# Reshaping an antibody interface with thiamine biosynthesis protein S

The target was thiamine biosynthesis protein S from Chrysochromulina.

Target sequence: MQKQLKILKINGFKCFFQEPFSVLELTNYMGFNKNVIVVDYNGYILEVTSWPKTFLKHNDCLEILSMAGGG

Starting antibody Fv, numbered sequentially along each chain: VH: EVQLVESGGGLVQPGGSLRLSCAASGFTFDDYFIHWVRQAPGKGLEWVAYIKQDSSYTSYADSVKGRFTISADTSKNTAYLQMNSLRAEDTAVYYCAREVPLSDGETYYLNVGWLHYWGQGTLVTVSS VL: DIQMTQSPSSLSASVGDRVTITCRASQSIDDLLAWYQQKPGKAPKLLIYSASSLQSGVPSRFSGSRSGTDFTLTISSLQPEDFATYYCQQAYVTPYTFGQGTKVEIK

In silico complex, binder last:
Amino acid sequence: MQKQLKILKINGFKCFFQEPFSVLELTNYMGFNKNVIVVDYNGYILEVTSWPKTFLKHNDCLEILSMAGGG
Amino acid sequence: EVQLVESGGGLVQPGGSLRLSCAASGFTFDDYFIHWVRQAPGKGLEWVAYIKQDSSYTSYADSVKGRFTISADTSKNTAYLQMNSLRAEDTAVYYCAREVPLSDGETYYLNVGWLHYWGQGTLVTVSS
Amino acid sequence: DIQMTQSPSSLSASVGDRVTITCRASQSIDDLLAWYQQKPGKAPKLLIYSASSLQSGVPSRFSGSRSGTDFTLTISSLQPEDFATYYCQQAYVTPYTFGQGTKVEIK
């Protein structure tokens, strides 16, 4: 059975994936420091407790915002 | 450092069964996809199957569907390939391999079947 | 399934030669193609992903390009360690498929 790649956007960049990831898995893959970021998932701030249970879908849009900008 | 070590290959008669193991070491836990790719003697590469390490997703080539089962035990960082109803055309070196996230600076490839880490291979011979 | 047809099946070349290997996909696969190098008795090594992106640690004499469904691996100046078999592989849809391989031999 053929499975076609899916696409999402992260901070405006195109991202390919074959099978769904949770938001938690995504942050691990991209090497983010989870303690200093906020995840905007399709326009909603996603609480950290929801990251393991929120799975990426085709055409999802994520904004990952750093809280470390002021130093 | 990431290492993949296959084991379990050997000589088996047609119709028999064999279980291959792929032991991974040298990484912290992440949700990676583990693949099996085989190569018949003197022939090219053939993708066989993949599994997400937490076992939530699998995919198989048509040539092995219904006969081979891929599985994983994340507590042991090990994937398995259970091969049943073996045929002469299953004779090959079986590699386990692992994809990694990649980026070219403009596009991210989070889960795409490009295989960066490979084991040394284990030989399966199916012969009477 | 997507068929990947490599050309040539084998070639003979001298150290310093420019070598070109092509791979044609049976349908559009965007840029979702990789090139691997394999030496006898060894596992394949990923050289290029996404048609033209060079994997870390791969010498810059390797390059890849795409024109429609035709993909090219080029070695600008062949070195002794480059004598190997090369495979293309599409990652657009499962089942992932490889070309049949191109063996590069010493002339």

Every structure and binding outcome here was computed, and none was measured.

## CDR-H3 and the light-chain loops

Round 1 made the heavy-chain swap Val100Ala in CDR-H3, which came out behind the starting template in the prediction. Valine had no stable target contact, and alanine only grazed target Tyr29. Heavy-chain Asn111 lost a backbone hydrogen bond with target Gln18, so valine may have helped shape the loop.

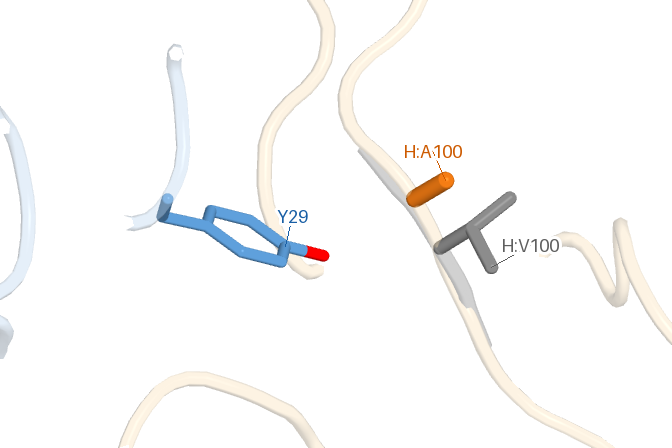
Heavy-chain Val100Ala near target Tyr29, with the old side chain gray, the new one orange and the target blue. Each close-up shows one of several predicted models, with close polar atoms joined by dashes; some don't hold up in repeat predictions, and the text doesn't count them.

In round 2, light-chain Leu32Asn in CDR-L1 was predicted to be very damaging. Leucine had rested against target Leu5 and Phe16, whereas the variant could not be placed reliably. A polar amide probably suited this hydrophobic patch poorly.

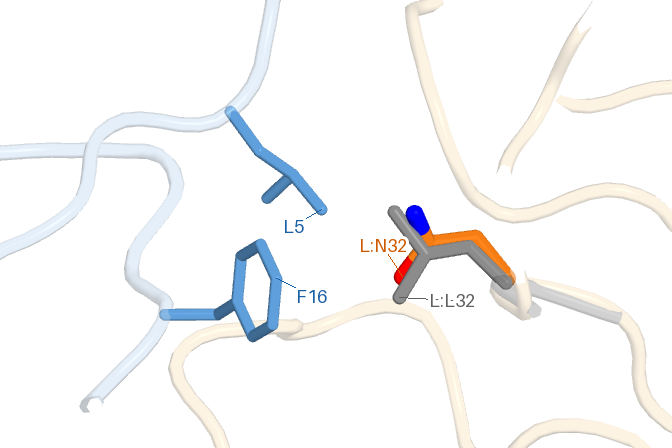
Light-chain Leu32Asn, laid onto the earlier pose, with target Leu5 and Phe16.

Round 3 combined heavy-chain Pro101Gly and Thr107Ile in CDR-H3, giving a far poorer predicted binder. The proline had contacted target Tyr29 and the threonine target Phe16, but no dependable pose emerged for the variant. Glycine's flexibility or isoleucine's bulk could have been responsible.

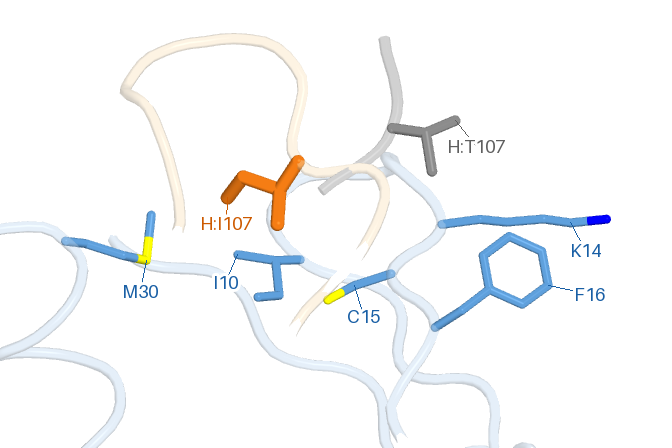
Heavy-chain Thr107Ile with target Ile10, Lys14, Cys15, Phe16 and Met30.

Light-chain Thr94Ala in CDR-L3 came out far behind in the prediction for round 4. Threonine had hydrogen-bonded to the backbone of target Met1 and Lys3, and had paired its own backbone with that of Lys3. Alanine held no lasting contact, suggesting that the hydroxyl helped anchor the target's N-terminus.

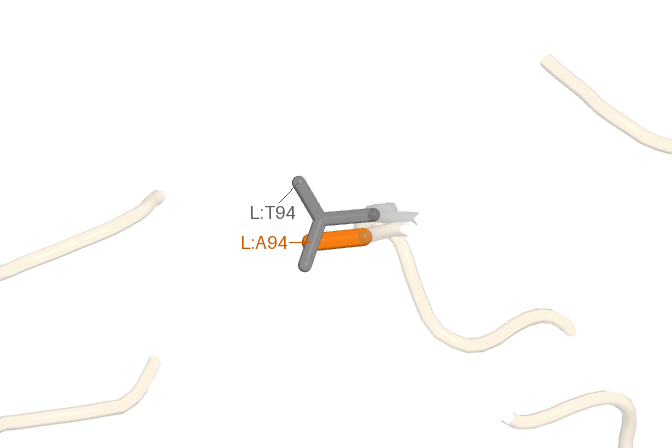
Light-chain Thr94Ala, with the old binder laid onto the new pose.

Round 5 paired heavy-chain Leu110Ile in CDR-H3 with light-chain Tyr92Gln in CDR-L3 and was predicted to be advantageous. Isoleucine kept the packing against target Cys15 and the backbone bond with Phe16, while exchanging Leu26 for Phe21 and Tyr29. Glutamine kept the backbone bond with target Leu5 but lost tyrosine's hydrogen bond to Gln4. Isoleucine's branching may have fitted the aromatic surface better, although neither swap was tested alone. Both entered the template.

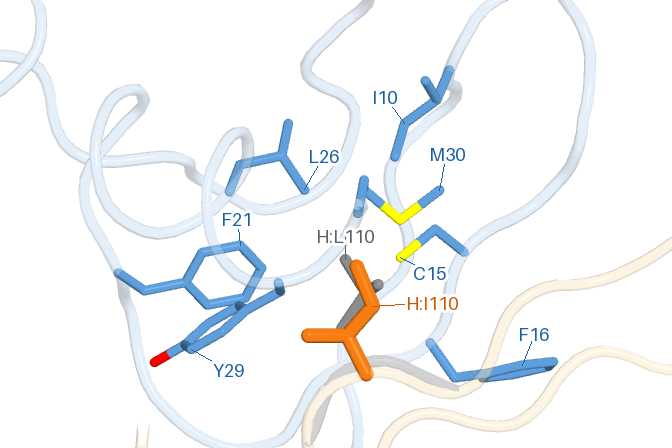
Heavy-chain Leu110Ile among target residues including Cys15, Phe21, Leu26 and Tyr29.

In round 6, light-chain Ala91Phe in CDR-L3 gave a much poorer predicted binder than the new template. Both residues merely brushed target Leu5, so direct contacts did not explain the loss. The ring may have crowded the antibody's own loops.

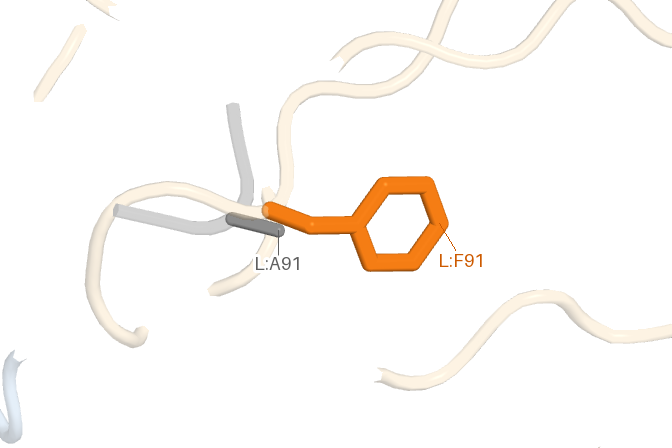
Close-up of light-chain Ala91Phe.

## CDR-H1, CDR-H2 and the interface rim

Round 7 introduced heavy-chain Asp30Tyr in CDR-H1, which was predicted to be damaging. Tyrosine reached target Asn28, where aspartate had made no consistent contact. However, heavy-chain Phe33 and Tyr50 lost packing against target Glu19 and Gln18, respectively. The new contacts apparently did not repay the rearrangement.

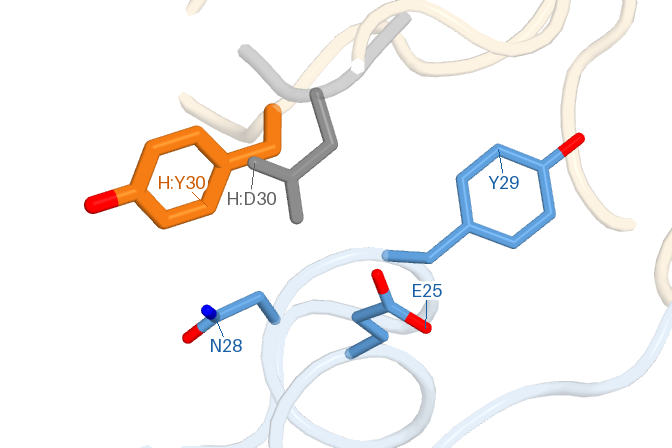
Heavy-chain Asp30Tyr with target Glu25, Asn28 and Tyr29.

The heavy-chain swaps of round 8, Tyr57Leu in CDR-H2 and Glu106Trp in CDR-H3, fell far behind in the prediction. Tyrosine had lain against target Glu19 and Pro20, which leucine hardly reached. Tryptophan, like glutamate, only skimmed target Phe13 and Lys14. Aromatic rings stack well on proline, so losing the tyrosine was a plausible cost, but the two effects could not be separated.

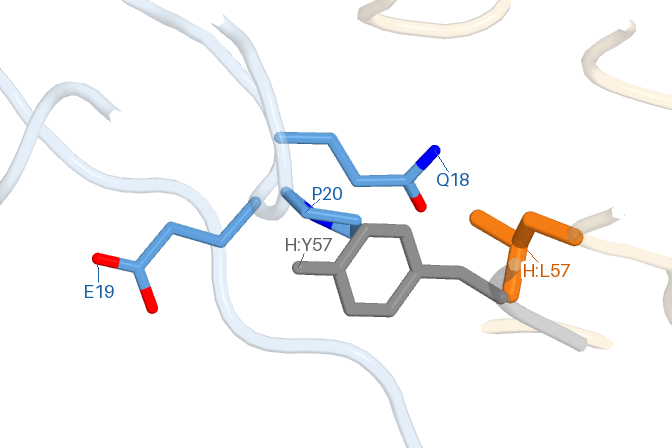
Heavy-chain Tyr57Leu with target Gln18, Glu19 and Pro20.

Round 9 tested heavy-chain Asp54Ser in CDR-H2 and produced a better predicted binder. Aspartate had placed a negative charge close to target Glu25, whereas neutral serine touched it only lightly. Relief of repulsion was the likely benefit, and Ser54 joined the template.

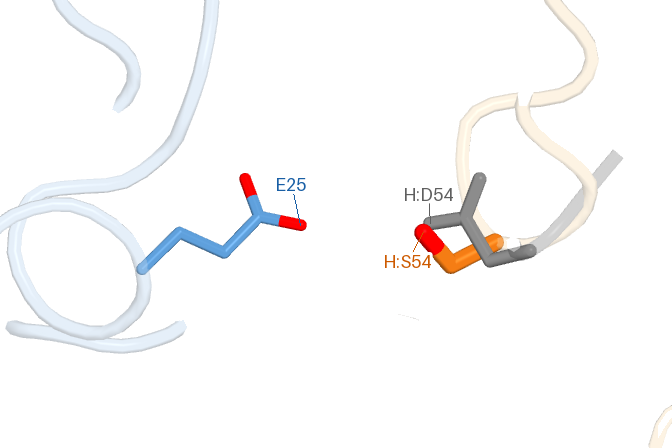
Heavy-chain Asp54Ser beside target Glu25.

## The surface around target Phe16

Heavy-chain Thr107Leu in CDR-H3 was predicted to be very damaging in round 10. Threonine had packed against target Lys14 and Phe16, and the variant had no reliable pose. Both designs with a larger hydrophobic residue here had fared badly, suggesting that a small, polar side chain suited this place beside the target strand.

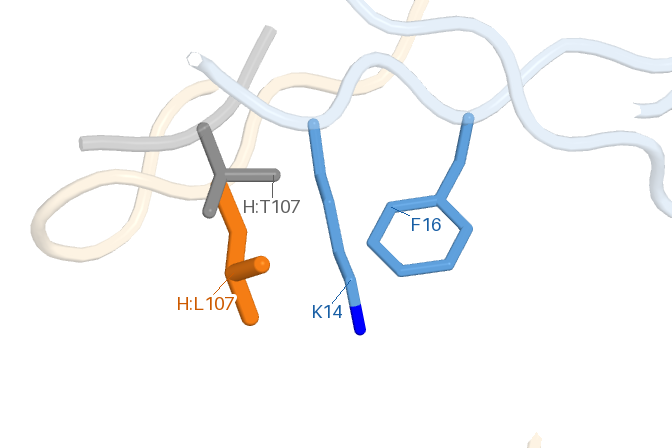
Heavy-chain Thr107Leu with target Lys14 and Phe16.

Round 11 tried light-chain Leu32Trp, which came out far behind in the prediction. Tryptophan still covered target Leu5 and Phe16, but heavy-chain Phe33 and Tyr50 lost contacts with target Glu19. The larger ring may have shifted the target. Together with the asparagine result, this implied that the site needed both leucine's hydrophobicity and its size.

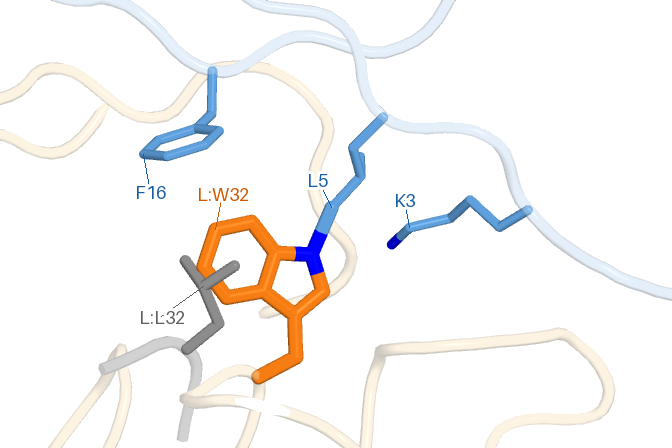
Light-chain Leu32Trp with target Lys3, Leu5 and Phe16.

## The target helix and its flanking contacts

In round 12, heavy-chain Tyr32Gln in CDR-H1 and Thr58Gln in CDR-H2 made a far poorer predicted binder. Gln32 retained the packing against target Tyr29, but Gln58 lost the backbone hydrogen bond to target Lys3. Light-chain Leu32 also slipped off target Phe16. Either swap could have contributed.

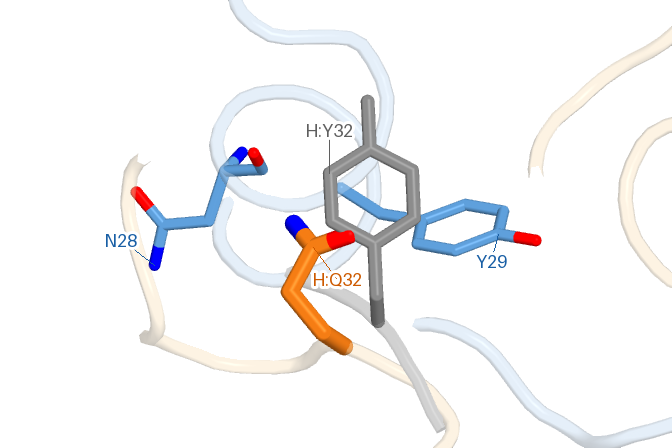
Heavy-chain Tyr32Gln with target Asn28 and Tyr29, the old binder laid onto the new pose.

Round 13 made heavy-chain Pro101Tyr, and the design came out behind in the prediction. Packing moved from target Tyr29 to Met30. The new contact probably did not replace proline's fit against the helix or its restraint on CDR-H3.

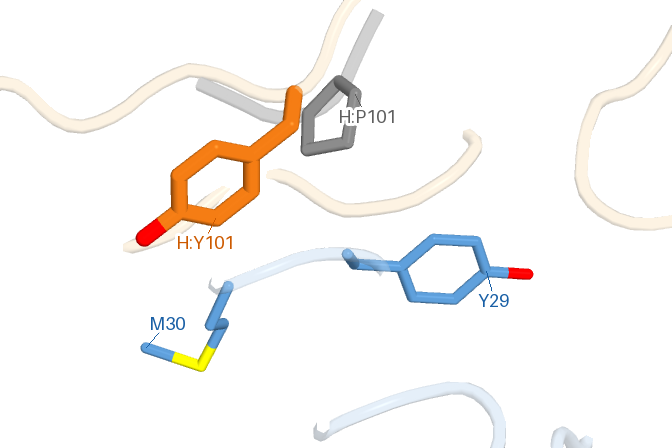
Heavy-chain Pro101Tyr with target Tyr29 and Met30.

Heavy-chain Thr58Ala, in round 14, was predicted to be strongly damaging. The backbone bond to target Lys3 again disappeared, as did the hydrogen bond from heavy-chain Tyr50 to target Glu19. Alanine and glutamine offer the same backbone groups as threonine, so its branched side chain may have acted indirectly by supporting the shape of CDR-H2.

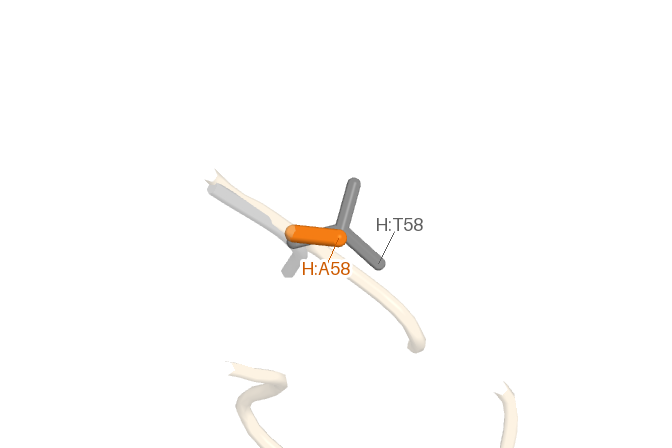
Heavy-chain Thr58Ala, with the old binder laid onto the new pose.

Round 15 introduced heavy-chain Asn111Gly in CDR-H3, which came out ahead in the prediction. In the template, asparagine had hydrogen-bonded to target Tyr29, and glycine did so through its backbone. Heavy-chain Phe33 gained packing against target Gln18, Pro20 and Phe21, although it and heavy-chain Tyr50 lost contacts with target Glu19. Removing the side chain perhaps let the surfaces settle closer together. Gly111 was carried forward.

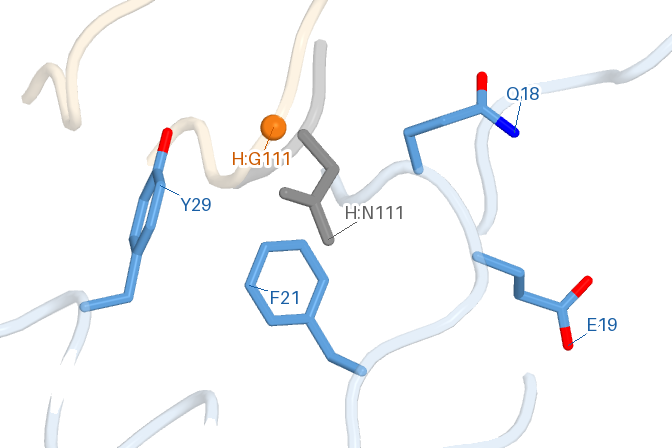
Heavy-chain Asn111Gly with target Gln18, Glu19, Phe21 and Tyr29.

In round 16, heavy-chain Pro101Asp gave a much poorer predicted binder. Proline had lain against target Tyr29, and the variant could not be positioned with confidence. Burying a charge there was probably costly, and like glycine and tyrosine, aspartate lacked proline's backbone rigidity.

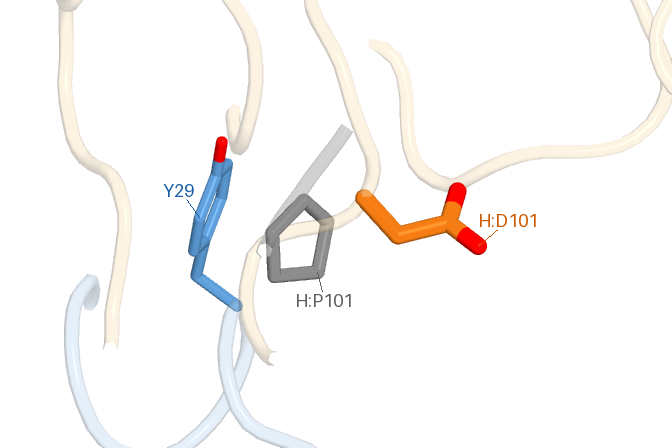
Heavy-chain Pro101Asp, laid onto the earlier pose, with target Tyr29.

## The target strand and N-terminus

Round 17 tested heavy-chain Glu106Tyr in CDR-H3, which was predicted to be damaging. Both residues made only glancing contact with target Phe13 and Lys14, so the contacts left the result unexplained.

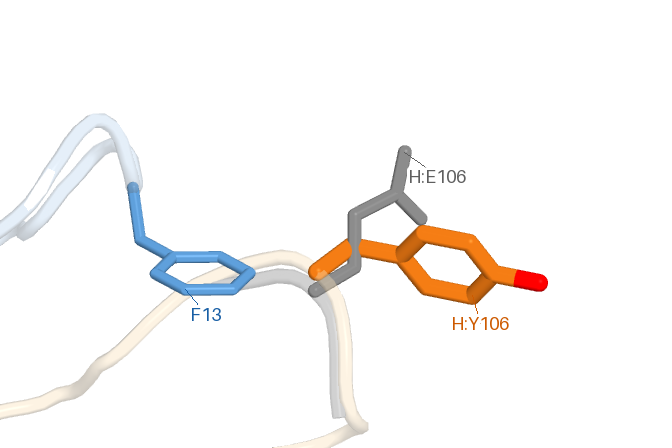
Heavy-chain Glu106Tyr near target Phe13.

Light-chain Thr94Tyr fell far behind in the prediction for round 18. Tyrosine packed against target Lys3 and Gln18 and hydrogen-bonded to the latter, but gave up threonine's bonds to the Lys3 backbone. Heavy-chain Ile110 also lost its backbone pairing with target Gln18. As with alanine, losing the grip on the target's backbone seemed to be the main cost.

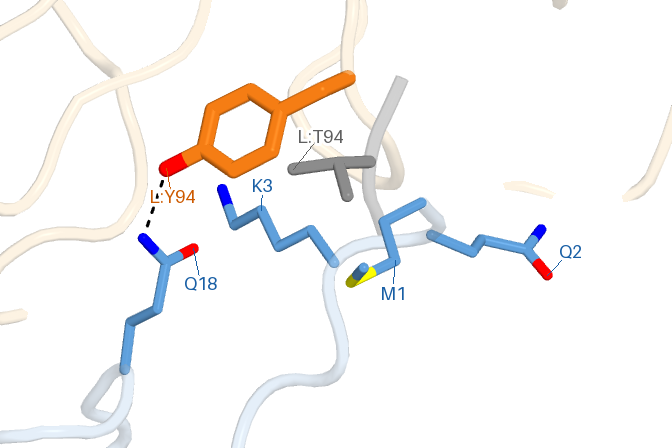
Light-chain Thr94Tyr with target Met1, Gln2, Lys3 and Gln18.

## The whole interface

The best design was the template from round 15, carrying heavy-chain Asp54Ser, Leu110Ile and Asn111Gly with light-chain Tyr92Gln. It was a far better predicted binder than the start, and its interface was modelled with confidence.

Its sequence was: VH: EVQLVESGGGLVQPGGSLRLSCAASGFTFDDYFIHWVRQAPGKGLEWVAYIKQSSSYTSYADSVKGRFTISADTSKNTAYLQMNSLRAEDTAVYYCAREVPLSDGETYYIGVGWLHYWGQGTLVTVSS VL: DIQMTQSPSSLSASVGDRVTITCRASQSIDDLLAWYQQKPGKAPKLLIYSASSLQSGVPSRFSGSRSGTDFTLTISSLQPEDFATYYCQQAQVTPYTFGQGTKVEIK

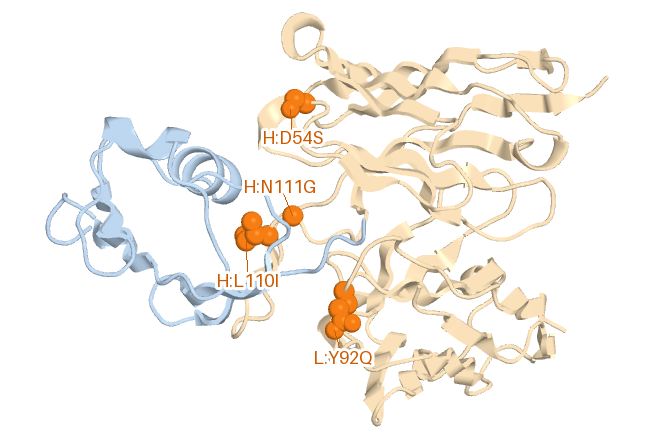
The whole final complex, with the target pale blue, the binder pale orange and the side chains that differ from the start as orange spheres.

The predictions favored a CDR-H3 that paired with the target's backbone, through heavy-chain Tyr108 and Ile110, at target Lys14, Phe16 and Gln18. Those two side chains also covered the hydrophobic surface between the target's strand and helix. Around them, the preferred heavy-chain residues were a rigid proline at 101, a small, polar threonine at 107 and glycine at 111. Aromatic heavy-chain residues at 33, 50 and 57 met the target loop from Gln18 to Phe21. Near target Glu25, the favored design had a neutral serine at heavy-chain 54 beside the salt bridge from heavy-chain Lys52.

In the light chain, the predictions favored a medium-sized hydrophobic leucine at 32, against target Leu5 and Phe16, and threonine at 94 to hold the target's N-terminal backbone. They disfavored negative charge near target Glu25, aromatic rings at light-chain 91 or heavy-chain 30 and 106, and trimming heavy-chain Thr58 or Val100 to alanine, even though neither held a steady target contact in the best design.